# Editing a minibinder against a HutD-family protein

The target is a HutD-family protein from Actinomycetota.

Target sequence: MIVQRASERAAVPWRNGLGVQYEIICDGSLPDDWTWRLSTADITQDVPFSSFPGVTREFCAADGNGVTLNINGVDHRCEPGSDTTFRGDDLVFATLIDGPVRALNLMMRDGSTARPLQIARVGQHAVQCQVIVAIMGSASVEVANQVVELGLLDAIIDLEEMNAVVHIGEVAAF

Starting minibinder: MPRERLRRLYRHLAVIAAILREEEPERHRELAEALERSQDRGDYREVREVLRGIQEDGDVSGDRFERNLEAALEELRR

Here is the predicted structure of the unmutated complex.
Amino acid sequence: MIVQRASERAAVPWRNGLGVQYEIICDGSLPDDWTWRLSTADITQDVPFSSFPGVTREFCAADGNGVTLNINGVDHRCEPGSDTTFRGDDLVFATLIDGPVRALNLMMRDGSTARPLQIARVGQHAVQCQVIVAIMGSASVEVANQVVELGLLDAIIDLEEMNAVVHIGEVAAF
Amino acid sequence: MPRERLRRLYRHLAVIAAILREEEPERHRELAEALERSQDRGDYREVREVLRGIQEDGDVSGDRFERNLEAALEELRR
């Protein structure tokens, strides 16, 4: 397993200049051959989401005070630390509830072997994990017979479908 | 476009797209493609053209559809 610190990621500005994203990891060896891709994004203003046909998106409000996603005309209030699932080609508009949100996004192409995001808090566990990310703050996680300390949005990657237990804080895993 | 106007536009588009998906799938795809390009550019003129074409064709009718179509076109006036 590898611990990837959030501070080590390269920022990639959005094409429209309205935000920044950071790739954590994908399962592809080339830029567009992935079947699943994990990223973070800083949402600093009300914006529409880009369309990704053939993809299921799992959106976690991983830092901040939440966001309302209008998905195909229906408002979904994404509370801090929640996970929301929708299709990549759904029509989505994000409205910030109170200040910026840092989002965790898992995109899965049809036929991907990636599991949906699991949200786990103190005393809970996540199963068969490939990736673990601290959300809503720092976390302490037991996995691979080790206790790993994670700052916000730090990740454990290259796991071999291991089970994990959260000792402190909160994680999103898959 | 100001963000509040964009938010209102997307609420109307959501209704329009839902109805088109059921009644005119080819027009739904055309709108979706125009939206994707518009989001990348920050320029919604192509969406306006698609919506005007839908309005001129008149193939989809109904009070809810027509109200949302007119409202979306008003948001796109500039």

All structures and effects on binding described here are computed predictions, not measurements.

## L6K

The L6K mutant ranks far lower than the starting design and is set aside. L6, in the binder's first helix, rests against the target's P48 and F93, whereas with lysine the binder has no reliable placement. A charged group is probably a poor partner for those nonpolar rings.

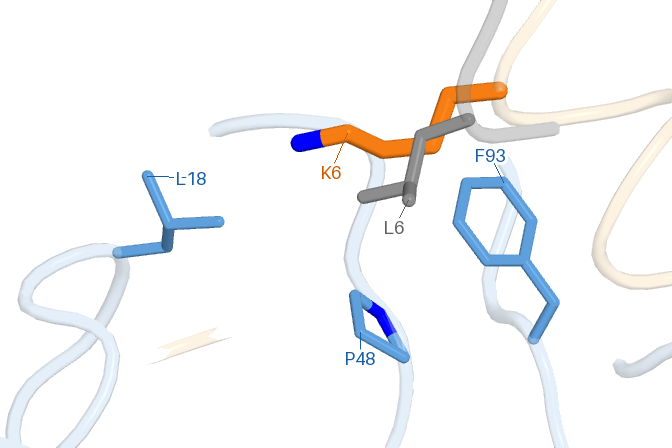
L6K near target L18, P48 and F93, with the old side chain gray, the new one orange and target residues blue. Here and below, any dashes link polar atoms that lie close in one sampled model; the text goes by what most predictions agree on, which may be fewer bonds.

## L13I + Q39R

L13I + Q39R scores above the starting design and becomes the best design so far. In helix 1, L13 only grazes target L91, while isoleucine settles against it. In helix 2, Q39 lies on target P48 and hydrogen-bonds to the F49 backbone; arginine reaches along P48, F49 and S50 and hydrogen-bonds to S50 instead. Binder R3 and E36 also gain hydrogen bonds to the backbone of target D46 and S51, respectively. Either edit could account for the gain.

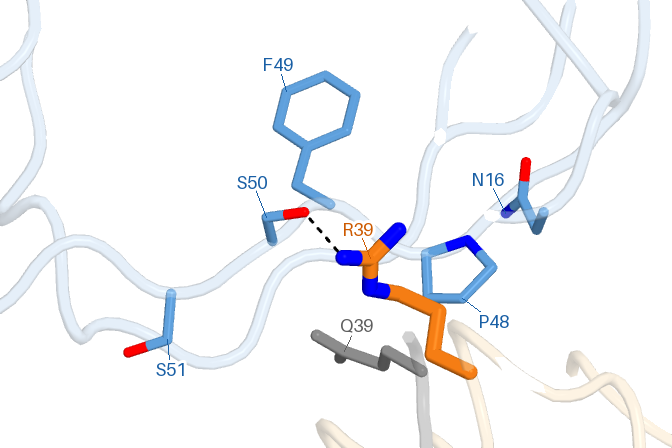
Q39R with target N16, P48, F49, S50 and S51.

## L35A + D40E

With L35A + D40E in helix 2, the modelled interface improves again, and both edits are carried forward. Position 35 now only brushes target L91, whether leucine or alanine. Glutamate keeps the salt bridge from D40 to target R15, and its longer chain also lies against that arginine. Binder A17 and A18 come to rest on target L91 and N72, though binder R21 approaches the like-charged target R87. A small reseating may be responsible, but the edits' shares cannot be separated.

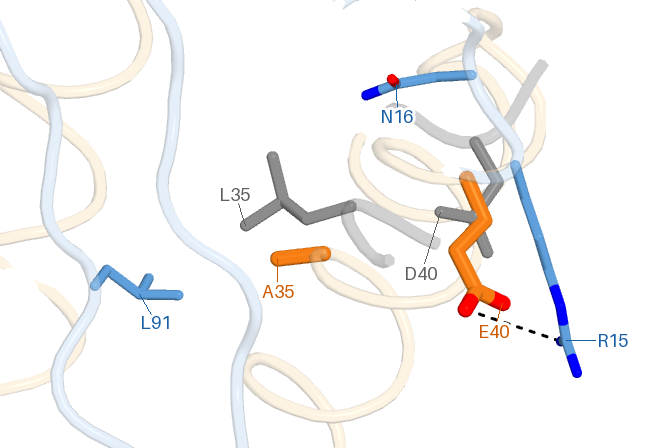
D40E and L35A with target R15, N16 and L91.

## R39F

R39F ranks about level with the best design so far, so arginine stays. Phenylalanine keeps the contact with target P48 but trades S50 for N16, L18 and V47. Binder H28 gains a hydrogen bond to the target's D89 backbone, while binder R3, L6 and E36 lose some packing. Gains and losses appear to cancel.

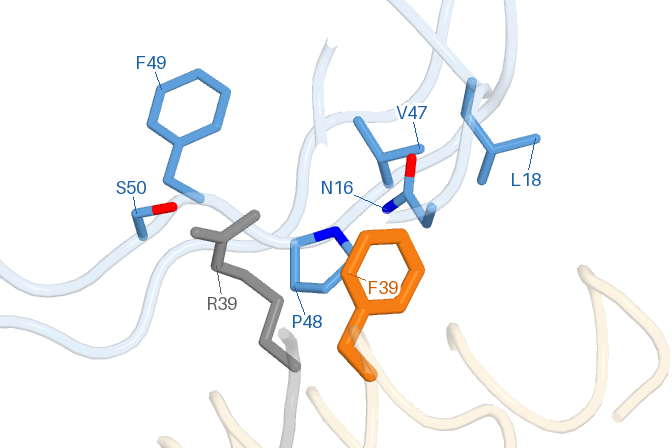
R39F among target N16, L18, V47, P48, F49 and S50.

## R21S

R21S is predicted to impair binding severely and is dropped. R21, in helix 1, forms salt bridges with target D89 and D90. Serine is too short and lacks the charge to replace them, and the binder no longer docks convincingly. The pull of this acidic loop seems to outweigh any repulsion from target R87.

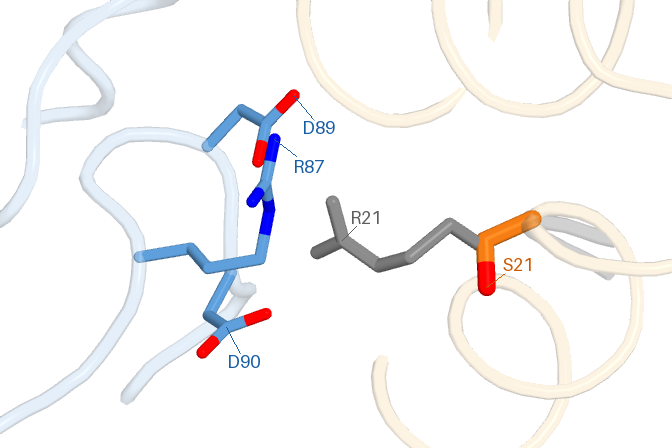
R21S, overlaid on the earlier pose, with target R87, D89 and D90.

## R11M

This mutant, R11M, scores far below the best design so far and is not kept. R11 in helix 1 forms a salt bridge with target D75, whereas methionine merely skims N70. Binder H28 also leaves target D89. In this pose, at least, the charge pair probably helps hold the helix.

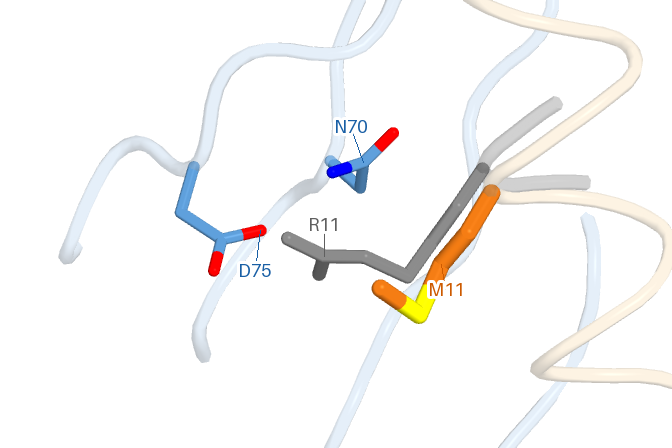
R11M with target N70 and D75.

## R7D + R11K

R7D + R11K also ranks much lower and is discarded. Beforehand, R7 in helix 1 lies across target F93 and R11 pairs with D75; afterwards no dependable complex emerges. Aspartate lacks the long stem that covers an aromatic ring, and lysine, though positive, has less reach than arginine. Either could be the cause.

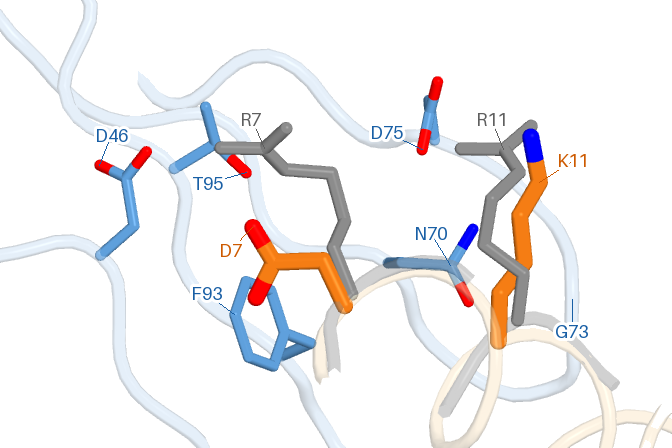
R7D and R11K, overlaid on the earlier pose, with target D46, N70, G73, D75, F93 and T95.

## L31V

The modelled interface deteriorates sharply with L31V, so leucine stays. L31 in helix 2 leans on target L91, while the shorter valine makes no consistent contact. Binder R3 abandons target Q45 and forms a salt bridge with D46 and a hydrogen bond to the L96 backbone, and binder R11 meets target N70. These distant changes suggest that the whole binder shifts.

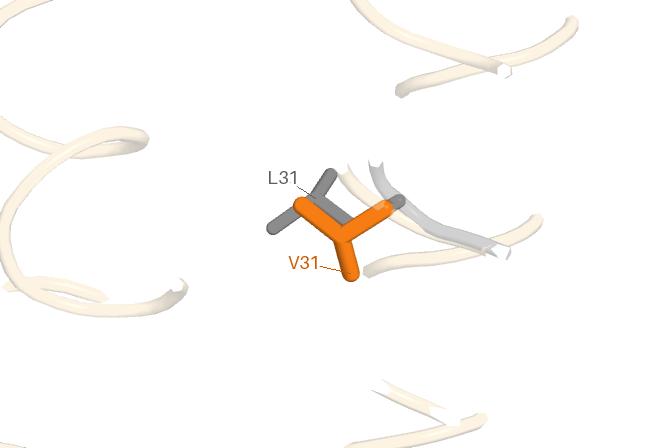
L31V, with the old binder overlaid on the new pose and no target residue near enough to draw.

## L6F + Y10F

L6F + Y10F scores far below the best design so far, and neither edit is retained. Both original residues, a turn apart in helix 1, cover target P48 and F93, and Y10 also reaches L91. The mutant's placement is too uncertain to interpret. Extra bulk at 6 or the missing hydroxyl at 10 may be responsible; nonpolar character alone appears insufficient.

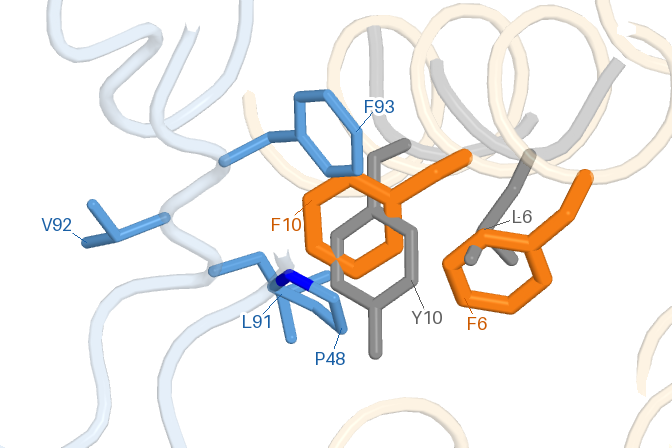
L6F and Y10F with target P48, L91, V92 and F93.

## A14E + E40D

For A14E + E40D, predicted binding is greatly impaired, with no trustworthy pose, and the pair is dropped. A14 in helix 1 fits against target N72 and L91, and E40 pairs with target R15. Since an earlier design accommodates aspartate at 40, crowding by glutamate at 14 is the likelier cause, though this mutant does not isolate it.

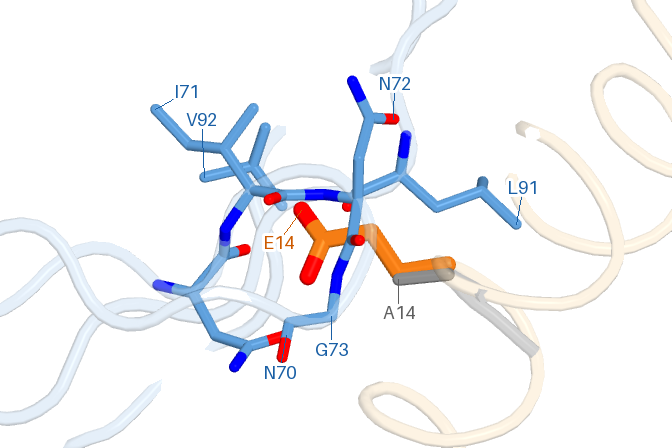
A14E, overlaid on the earlier pose, with target N70, I71, N72, G73, L91 and V92.

## Y44Q

Y44Q ranks far lower and is set aside. Y44, in helix 3, has only a glancing contact with target P48, yet glutamine leaves the binder without a credible docking position. The contacts do not explain so large an effect; the ring may support the binder's own fold.

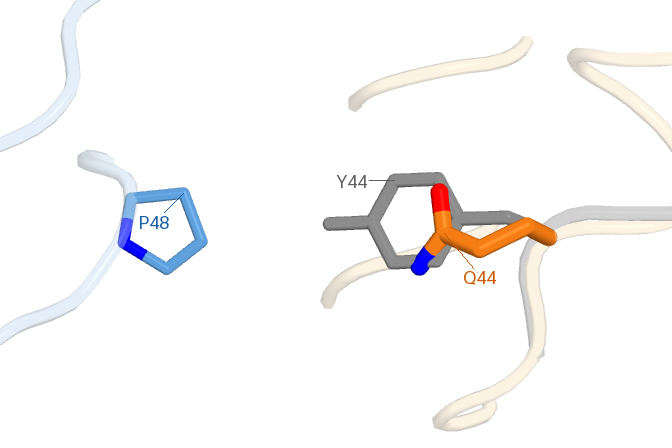
Y44Q, overlaid on the earlier pose, beside target P48.

## A14G

A14G is predicted to improve binding and becomes the best design so far. Where alanine presses on target N72 and L91, glycine only skims N72, G73 and L91. Binder R3 loses packing against target Q45 and D46, and binder R21 is no longer close to target R87. Removing the methyl group may let the helix sit more comfortably, despite glycine's usual cost to helix stability.

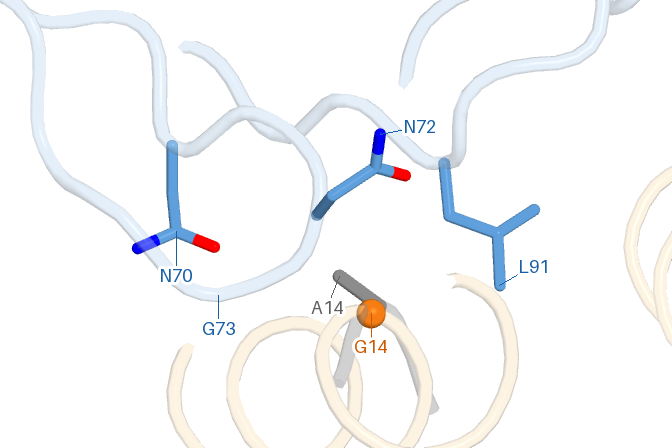
A14G with target N70, N72, G73 and L91.

## R11I

R11I leaves the ranking essentially unchanged and is not adopted. In the G14 design, R11 no longer pairs with target D75 and only brushes N70 and G73, as does isoleucine. That may be why replacing arginine is tolerated here when R11M was so costly: a residue's value depends on the pose.

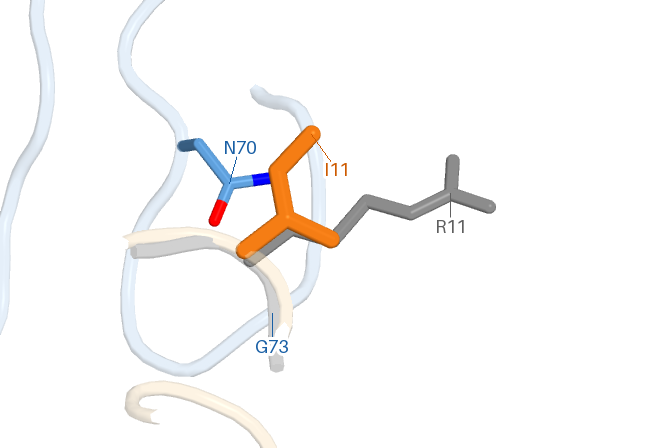
R11I with target N70 and G73.

## R3P + A18R

R3P + A18R scores about the same as the best design so far, which stands. Near the start of helix 1, proline gives up the hydrogen bond from R3 to the target's D46 backbone and just grazes D46 and F93. Further along, arginine turns the faint contact of A18 with target N72 into a hydrogen bond to its backbone. The changes may offset each other, or both may matter little.

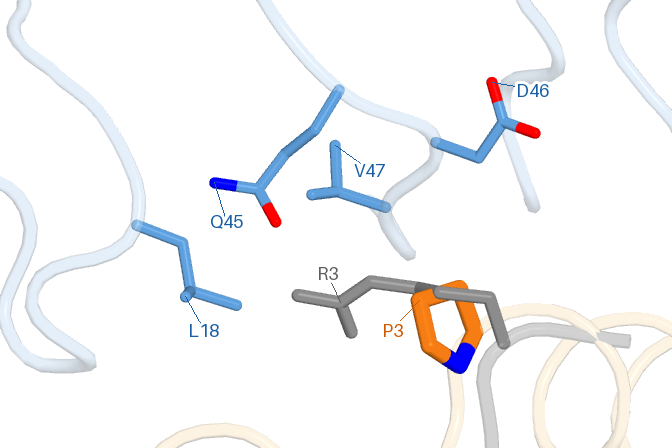
R3P with target L18, Q45, D46 and V47.

## G14D

With G14D the modelled interface deteriorates drastically, so glycine stays. Glycine lies lightly against target N72, G73 and L91, whereas aspartate yields no well-defined complex. Together with A14G and the mutant containing A14E, this suggests there is little room here, particularly for a carboxylate.

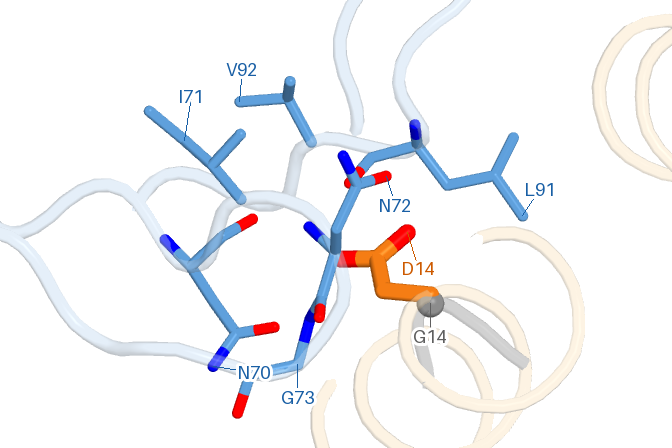
G14D, overlaid on the earlier pose, with target N70, I71, N72, G73, L91 and V92.

## R7L + H28D

R7L + H28D ranks lower and is not carried forward. Leucine preserves the contact of R7 with target F93, while aspartate in helix 2 loses the light touch of H28 on target D89. Binder Y10 gains contact with target L91 as A17 loses it, and binder R21 again nears target R87. Repulsion between binder D28 and target D89 is plausible, but leucine may contribute too.

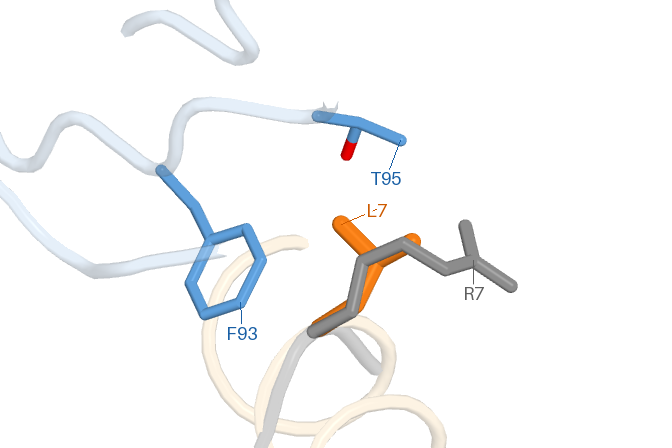
R7L with target F93 and T95.

## What this target wants from a binder

The best design overall carries L13I + A14G + L35A + Q39R + D40E. It ranks far higher than the start, and its interface is predicted with confidence.

Final sequence: MPRERLRRLYRHIGVIAAILREEEPERHRELAEAAERSRERGDYREVREVLRGIQEDGDVSGDRFERNLEAALEELRR

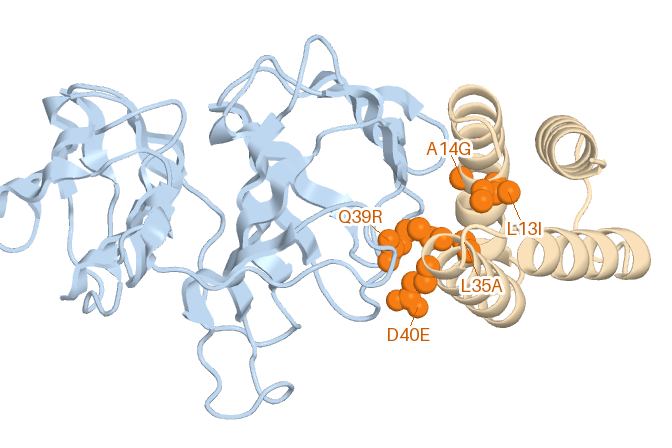
The final complex, with the target pale blue, the binder pale orange and side chains that differ from the start as orange spheres.

The predictions favor a binder whose first helix covers the target's nonpolar P48, F93 and L91. Binder L6 and Y10 serve the first two, the long side chain of R7 lies on F93, and I13 and A17 meet L91. Position 14 does best as glycine, and 21 as an arginine that reaches target D89 and D90. In helix 2, E36 and R39 hold the target's S50 and S51 loop, although phenylalanine at 39 does about as well. Positions 3, 18 and, in the G14 design, 11 appear more permissive.

The predictions argue against lysine at 6, an acidic side chain at 14, and removing the arginine at 21. They also favor keeping L31 and Y44, although neither is prominent in the final interface. Aspartate at 7 or 28 and phenylalanine at 6 or 10 are suspect, but each was tried only alongside another edit.